Shaping a nanobody against a CYTH domain protein

The target, a CYTH domain-containing protein from the FCB group: MLEMELKFRVEEFGPIEETLARLGVSAGEAVEENNLVLDMMGGPLRGTDTLFRLRNCEGGTLVTVKKPLPSTALKVRREEEAVLACSQEKALELFGLLGYGVVYSYRKTRRQCRVGNATVCLDSLWFGDFVEIEAASEEAVLEAAGLLGLDPDEGIRFSYAALEKDAESGIQY

The starting binder, a nanobody: QVQLVESGGGLVQAGGSLRLSCAASGFTVSLYFMYWYRQAPGKEREWVAAISQGDDSTEYADSVKGRFTISRDNAKNTVYLQMNSLKPEDTAVYYCYVVVLGPYWGQGTQVTVSA

The predicted pose of the binder on its target:
Amino acid sequence: MLEMELKFRVEEFGPIEETLARLGVSAGEAVEENNLVLDMMGGPLRGTDTLFRLRNCEGGTLVTVKKPLPSTALKVRREEEAVLACSQEKALELFGLLGYGVVYSYRKTRRQCRVGNATVCLDSLWFGDFVEIEAASEEAVLEAAGLLGLDPDEGIRFSYAALEKDAESGIQY
Amino acid sequence: QVQLVESGGGLVQAGGSLRLSCAASGFTVSLYFMYWYRQAPGKEREWVAAISQGDDSTEYADSVKGRFTISRDNAKNTVYLQMNSLKPEDTAVYYCYVVVLGPYWGQGTQVTVSA
């Protein structure tokens, strides 16, 4: 599946929530996400801008792999996901036998909803609050941003890992 | 909760040896990459060694290759750093490090190598 996304840092969610209400959309229940980014020693996946991630979810552990694709405007990745019916610990044991281990982790509280053909996420992390817009097309991302009053030229194309690194300045893994 | 406690530091003459221990609790060491870092006075913290989960593959900073060995004892949930042929340049506070649900550092153990 193609994934296109744009992030927006916000001071607070209130204005976005008011806009969602006017659109007849309610943000979903808040979910705490525990994300474990996996790589082999030496970082070969990071070296190719490939994301391999485990996340807790209903039914077990969500496995996500994102690989970069060329793009002119938005960051475009091929994304594949599957739910393993096991704990994150068991998934770590399994992938550990292949040489993978945790190289980065982050926790966030997420509420999500649909706006047009896009998924809109209200994410709260220790270093800030963000609105993330994801869709299979650039048009859907930009349409949702417009409906929410968010300027695409102010959008962030960096990962949360990159944003956290900037916030902490000089902290190493 | 995740906790790392280093021990085994001390004063040693150049050419000597020390073995550092990192006792871990709140997680299973065999499931995570485990690291040693060090910080000399007035310098930035630098990576020293890493051991992978599963197959126990190891990597070392160039400055310590052939002299230092990282290992772990899963039954004791403990990681070790065997330091041989120590040099005054190895003088630093040594830290154990892991990423679980966040980065965690130990409190550090001082190693001092006299000429």

The site spans target strand residues, including N34, L36, D39 and G101 to S105, loop residues such as M40 and M41, and helix residues E89, L92, E93 and G96. All three binder CDR loops reach it. Numbering is sequential along each chain rather than by an antibody scheme.

All structures and binding effects here are computed, not measured, and may be mistaken. Each variant mutates the binder and is compared with the template, the best design so far.

Do F to L at position 33 and G to I at position 102 make this binder stickier? Result: No, it is predicted to be far less sticky. Binder F33 in CDR1 lies against target D39, M40, M41, G101 and V103, while binder G102 in CDR3 hydrogen-bonds through its backbone to target S105. The variant has no reliable placement. Leucine may underfill the first spot, or isoleucine crowd the second.

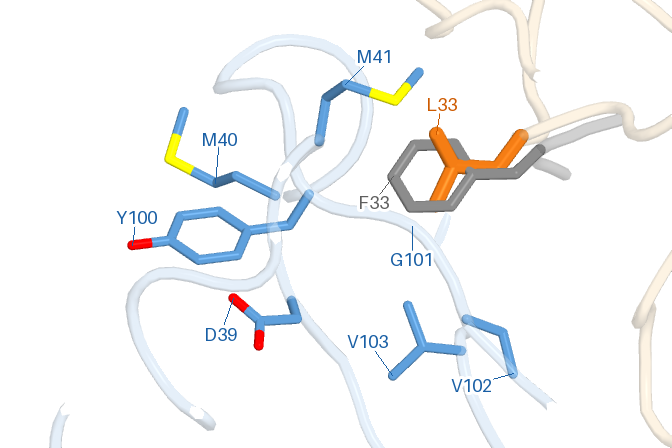
F to L at position 33 near target M40, M41 and V103, with the old side chain gray, the new one orange and target residues blue. These views use one predicted model apiece and draw its polar contacts as dashes; the description keeps to bonds found in a majority of the models.

Is the variant with L to W at position 31 and V to A at position 100 a stronger binder? Result: No, it is modelled as far weaker. Binder L31 rests against target E89 and E93, and binder V100 makes a backbone hydrogen bond to target S105. The variant's position is uncertain. Alanine keeps the same backbone groups, so bulky tryptophan is the likelier problem.

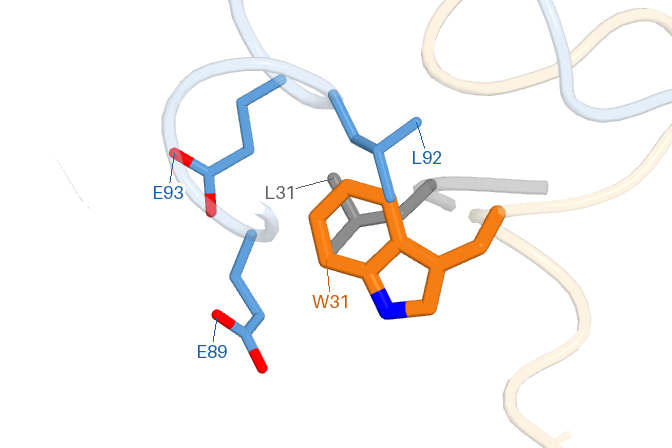
L to W at position 31, beside target E89, L92 and E93.

Will the target be bound less tightly after E to F at position 59 and V to L at position 100? Result: Yes, less tightly, by prediction. Binder E59 in CDR2 leans on target M41. Phenylalanine might seem a good partner for methionine, but no dependable complex emerges, and either mutation could be responsible.

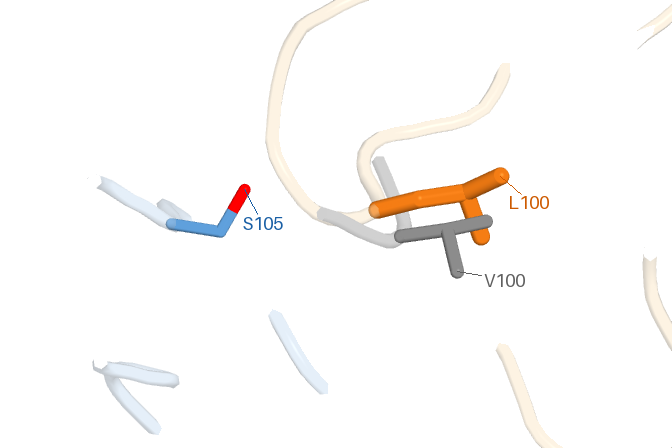
V to L at position 100, beside target S105.

Should I expect L to I at position 101 and G to N at position 102 to boost binding? Result: No, expect about the same. Binder L101 sits against target N34, whereas isoleucine only grazes that area. Asparagine trades the backbone bond to target S105 for a hydrogen bond to target R107. Binder S52 gains contact with target M41, but contacts with target E89, V102 and Y104 are lost. Gains and losses seem to cancel, and the template stays.

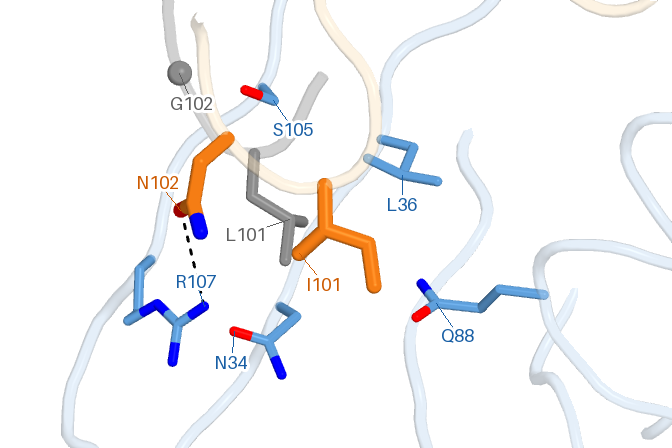
L to I at position 101 and G to N at position 102, near target N34, S105 and R107.

Do L to R at position 31, S to V at position 52 and E to L at position 59 make this binder stickier? Result: No, it is computed to be much less sticky. Arginine could in principle pair with target E89 or E93, and the other two mutations put greasy side chains near target M41. Yet the variant finds no convincing fit, so these pairings go unsupported.

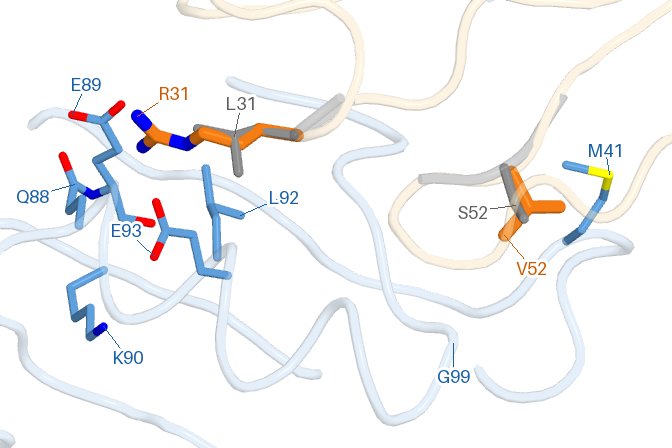
L to R at position 31 and S to V at position 52, laid onto the template's pose near target M41, E89 and E93.

Is the variant with L to G at position 31, A to K at position 50 and G to A at position 102 a stronger binder? Result: No, it is predicted to be far weaker. Glycine removes the side chain facing the target helix, and long, charged lysine replaces a small alanine against target M41. With no trustworthy structure, lost packing and crowding remain guesses.

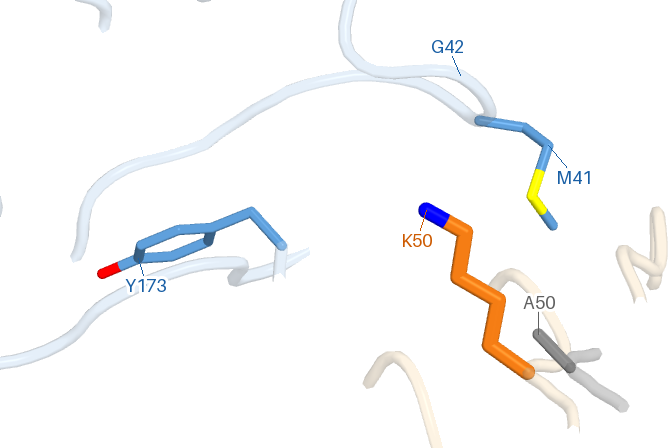
A to K at position 50, near target M41, G42 and Y173.

Will the target be bound less tightly after S to K at position 57 and V to I at position 99? Result: No, more tightly, by prediction. Binder V99 contacts target V102 and Y104, and isoleucine keeps both while adding V103. Binder position 57 only brushes target M41 before and after. Fuller hydrophobic packing is a plausible reason, though lysine may contribute. This variant becomes the template.

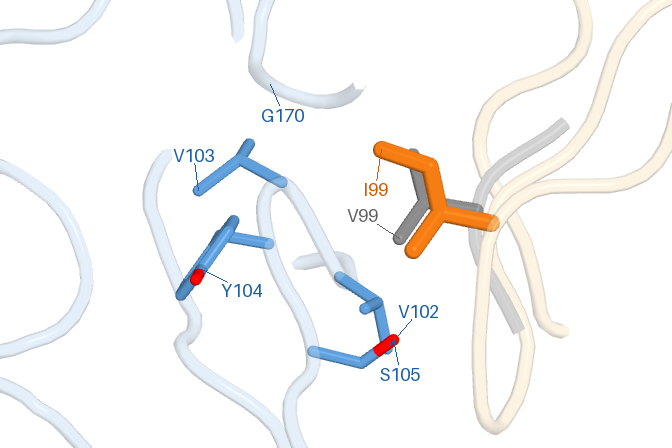
V to I at position 99, beside target V102, V103 and Y104.

Should I expect F to W at position 33 and Y to Q at position 35 to boost binding? Result: No, expect a decline. Tryptophan keeps most of phenylalanine's partners but loses target Y100, which the new template reaches. Glutamine gives up a faint contact with target Y173. These small changes do not fully explain the drop.

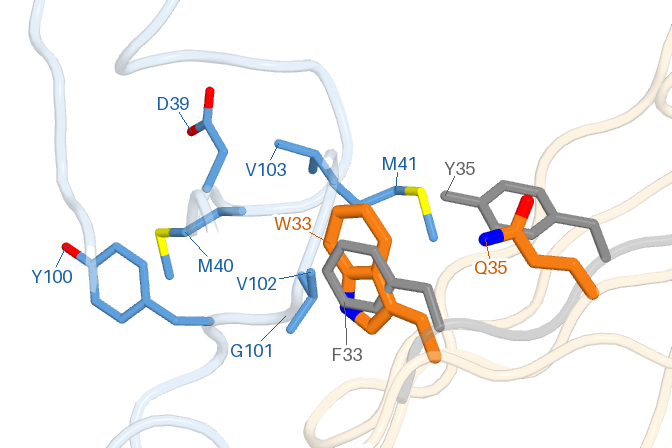
F to W at position 33 and Y to Q at position 35, with target M41, Y100 and V103.

Do S to G at position 30, Q to P at position 53 and V to A at position 100 make this binder stickier? Result: Yes, it is predicted to be stickier, and becomes the template. Binder Q53 touches target G96 and hydrogen-bonds to the backbone of target Y100. Proline instead rests on target G101, and binder F33 loses target Y100. Binder position 30 makes no lasting contact either way, and alanine keeps the backbone bond to target S105. The contacts do not explain the gain, though proline may stiffen CDR2 helpfully.

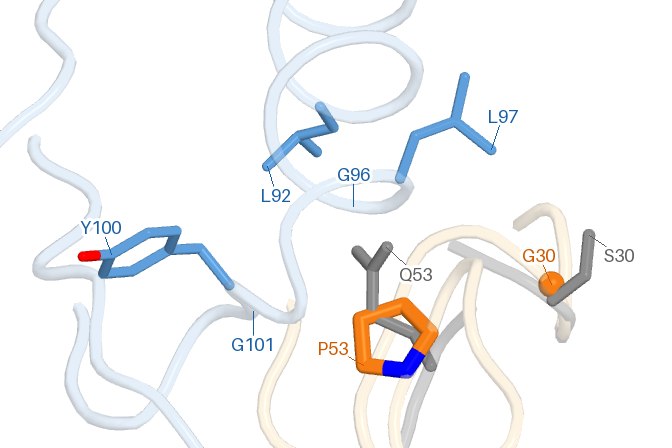
Q to P at position 53 and S to G at position 30, with target G96, Y100 and G101.

Is the variant with Y to E at position 32 and G to V at position 102 a stronger binder? Result: No, it is modelled as much weaker. Binder Y32 covers hydrophobic target L92 and V102, probably poor company for a charged glutamate. Valine may also disturb the backbone bond to target S105. No reliable arrangement emerges to separate these ideas.

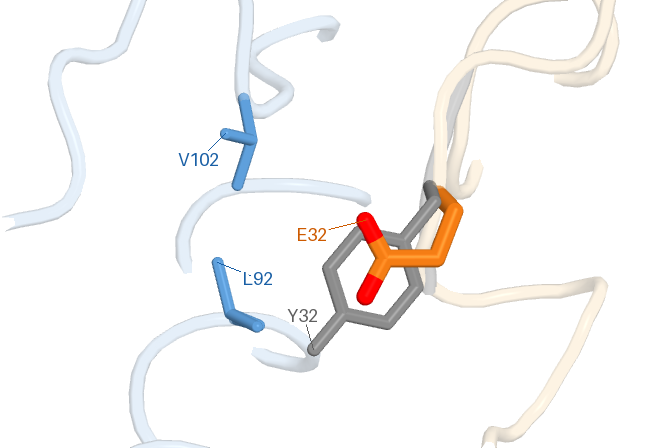
Y to E at position 32, laid onto the template's pose beside target L92 and V102.

Will the target be bound less tightly after L to F at position 31, E to D at position 59 and I to L at position 99? Result: Yes, it is predicted to be held less tightly. Phenylalanine keeps the helix contacts, but shorter aspartate hardly reaches target M41, and leucine swaps target Y104 for Y173. New backbone bonds form to target V102 and G96, while binder Y32 loses target L92, binder A50 loses target M41, and binder G102 loses target S105. The new bonds apparently cannot repay those losses.

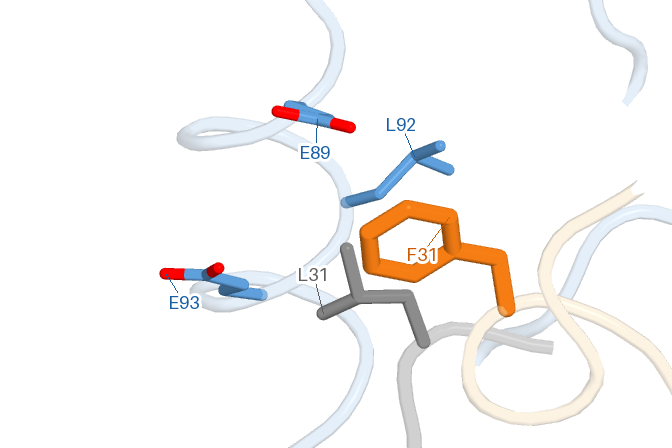
L to F at position 31, beside target E89, L92 and E93.

Should I expect F to Y at position 33 and A to S at position 50 to boost binding? Result: No, expect a steep decline. Each mutation adds a hydroxyl to a side chain touching target M41, and the variant cannot be placed with confidence. Burying polar groups there may be costly.

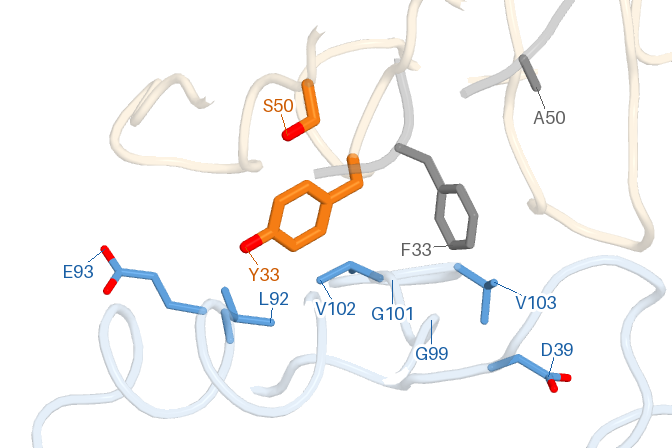
F to Y at position 33 and A to S at position 50, with target D39, G101 and V103.

Do F to G at position 33, T to L at position 58 and G to D at position 102 make this binder stickier? Result: No, it is computed to be far less sticky. Binder T58 only skims target M41, but glycine deletes a broadly contacting ring, and aspartate adds charge near target S105. No credible complex forms, plausibly because the ring is gone.

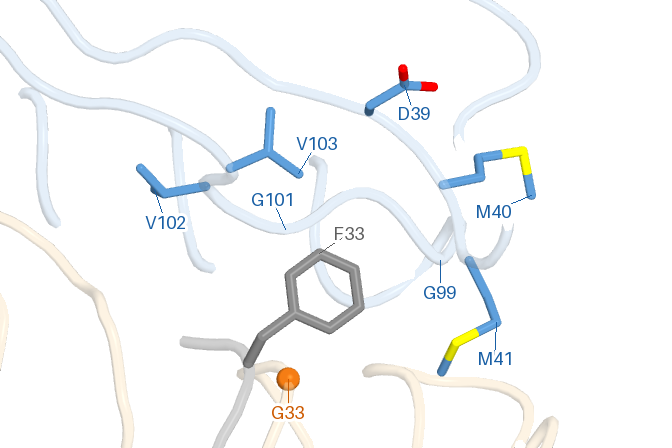
F to G at position 33, near target M40, M41 and V103.

Is the variant with L to I at position 31, F to L at position 33 and I to L at position 51 a stronger binder? Result: No, it is predicted to be far weaker. Binder position 31 keeps only target L92, and position 33 only target V103. Position 51 stays marginal to target M41. Leucine seems unable to span the surface that phenylalanine covers.

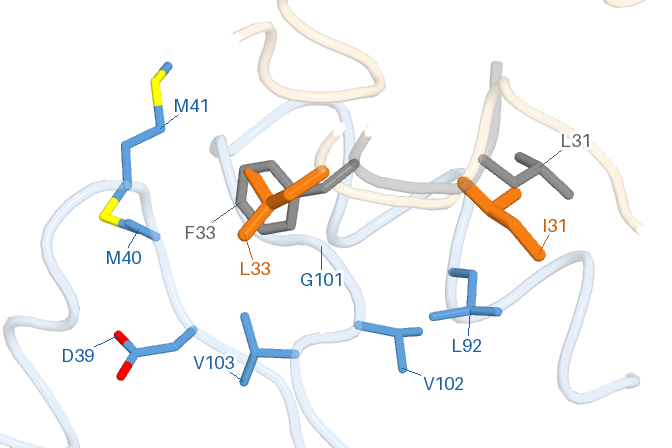
F to L at position 33 and L to I at position 31, with target M41, L92 and V103.

Will the target be bound less tightly after I to L at position 51 and T to I at position 58? Result: No, about equally tightly, by prediction. Both binder positions just graze target M41 before and after, so the interface probably depends little on them. The template stays.

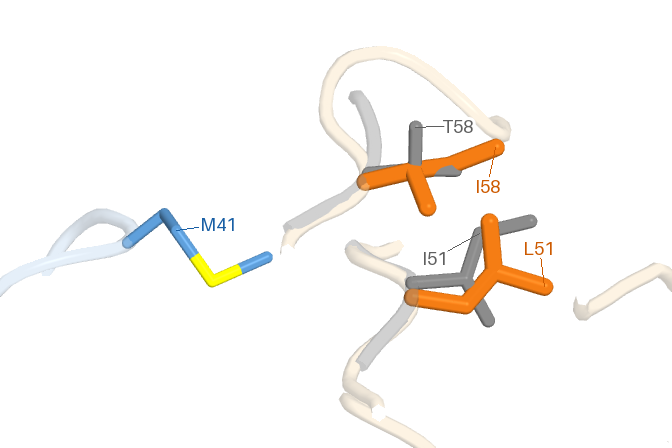
I to L at position 51 and T to I at position 58, near target M41.

Should I expect L to I at position 31 and P to N at position 103 to boost binding? Result: Yes, a boost is predicted. Isoleucine keeps target L92 and E93 but releases E89, and binder position 103 has no stable target contact either way. The contacts leave the gain unexplained. Still, the tolerance of I31 here and L51 just before points to L33 as the trouble in their shared variant.

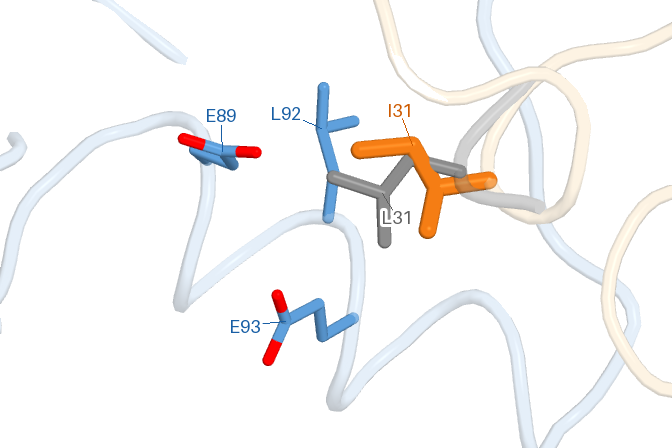
L to I at position 31, beside target E89, L92 and E93.

This variant is the best overall, predicted to bind far better than the start, with moderate confidence in its interface. It carries the mutations to G30, I31, P53, K57, I99, A100 and N103.

Its sequence: QVQLVESGGGLVQAGGSLRLSCAASGFTVGIYFMYWYRQAPGKEREWVAAISPGDDKTEYADSVKGRFTISRDNAKNTVYLQMNSLKPEDTAVYYCYVIALGNYWGQGTQVTVSA

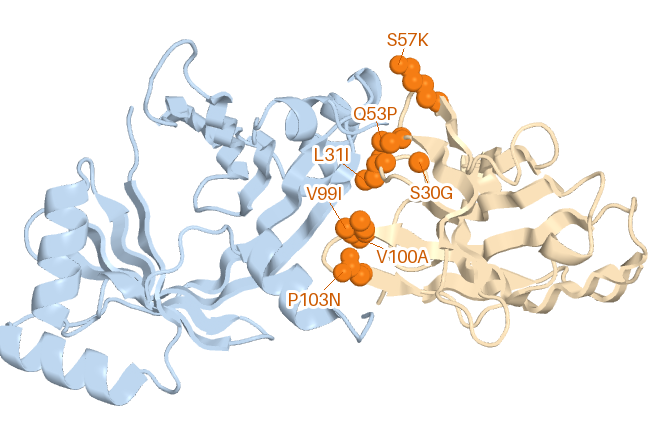
The final complex, with the target pale blue, the binder pale orange and side chains that differ from the start as orange spheres.

The predictions favor a largely hydrophobic grip on this target. Keep binder F33 across target M40, M41 and V103, since every variant replacing it fares worse. Use a medium aliphatic side chain at binder position 31 and tyrosine at 32 against target L92, isoleucine at 99 along target V102 to Y104, and proline at 53 over target G96 and G101. Retain binder A50 and E59 beside target M41, and let binder A100 and G102 offer backbone bonds to target S105.

The predictions discourage aromatic, charged or absent side chains at binder position 31, polar ones at 50, and most replacements at 102, where only the asparagine variant holds level. Because mutations always come in groups here, each single-position preference remains an inference.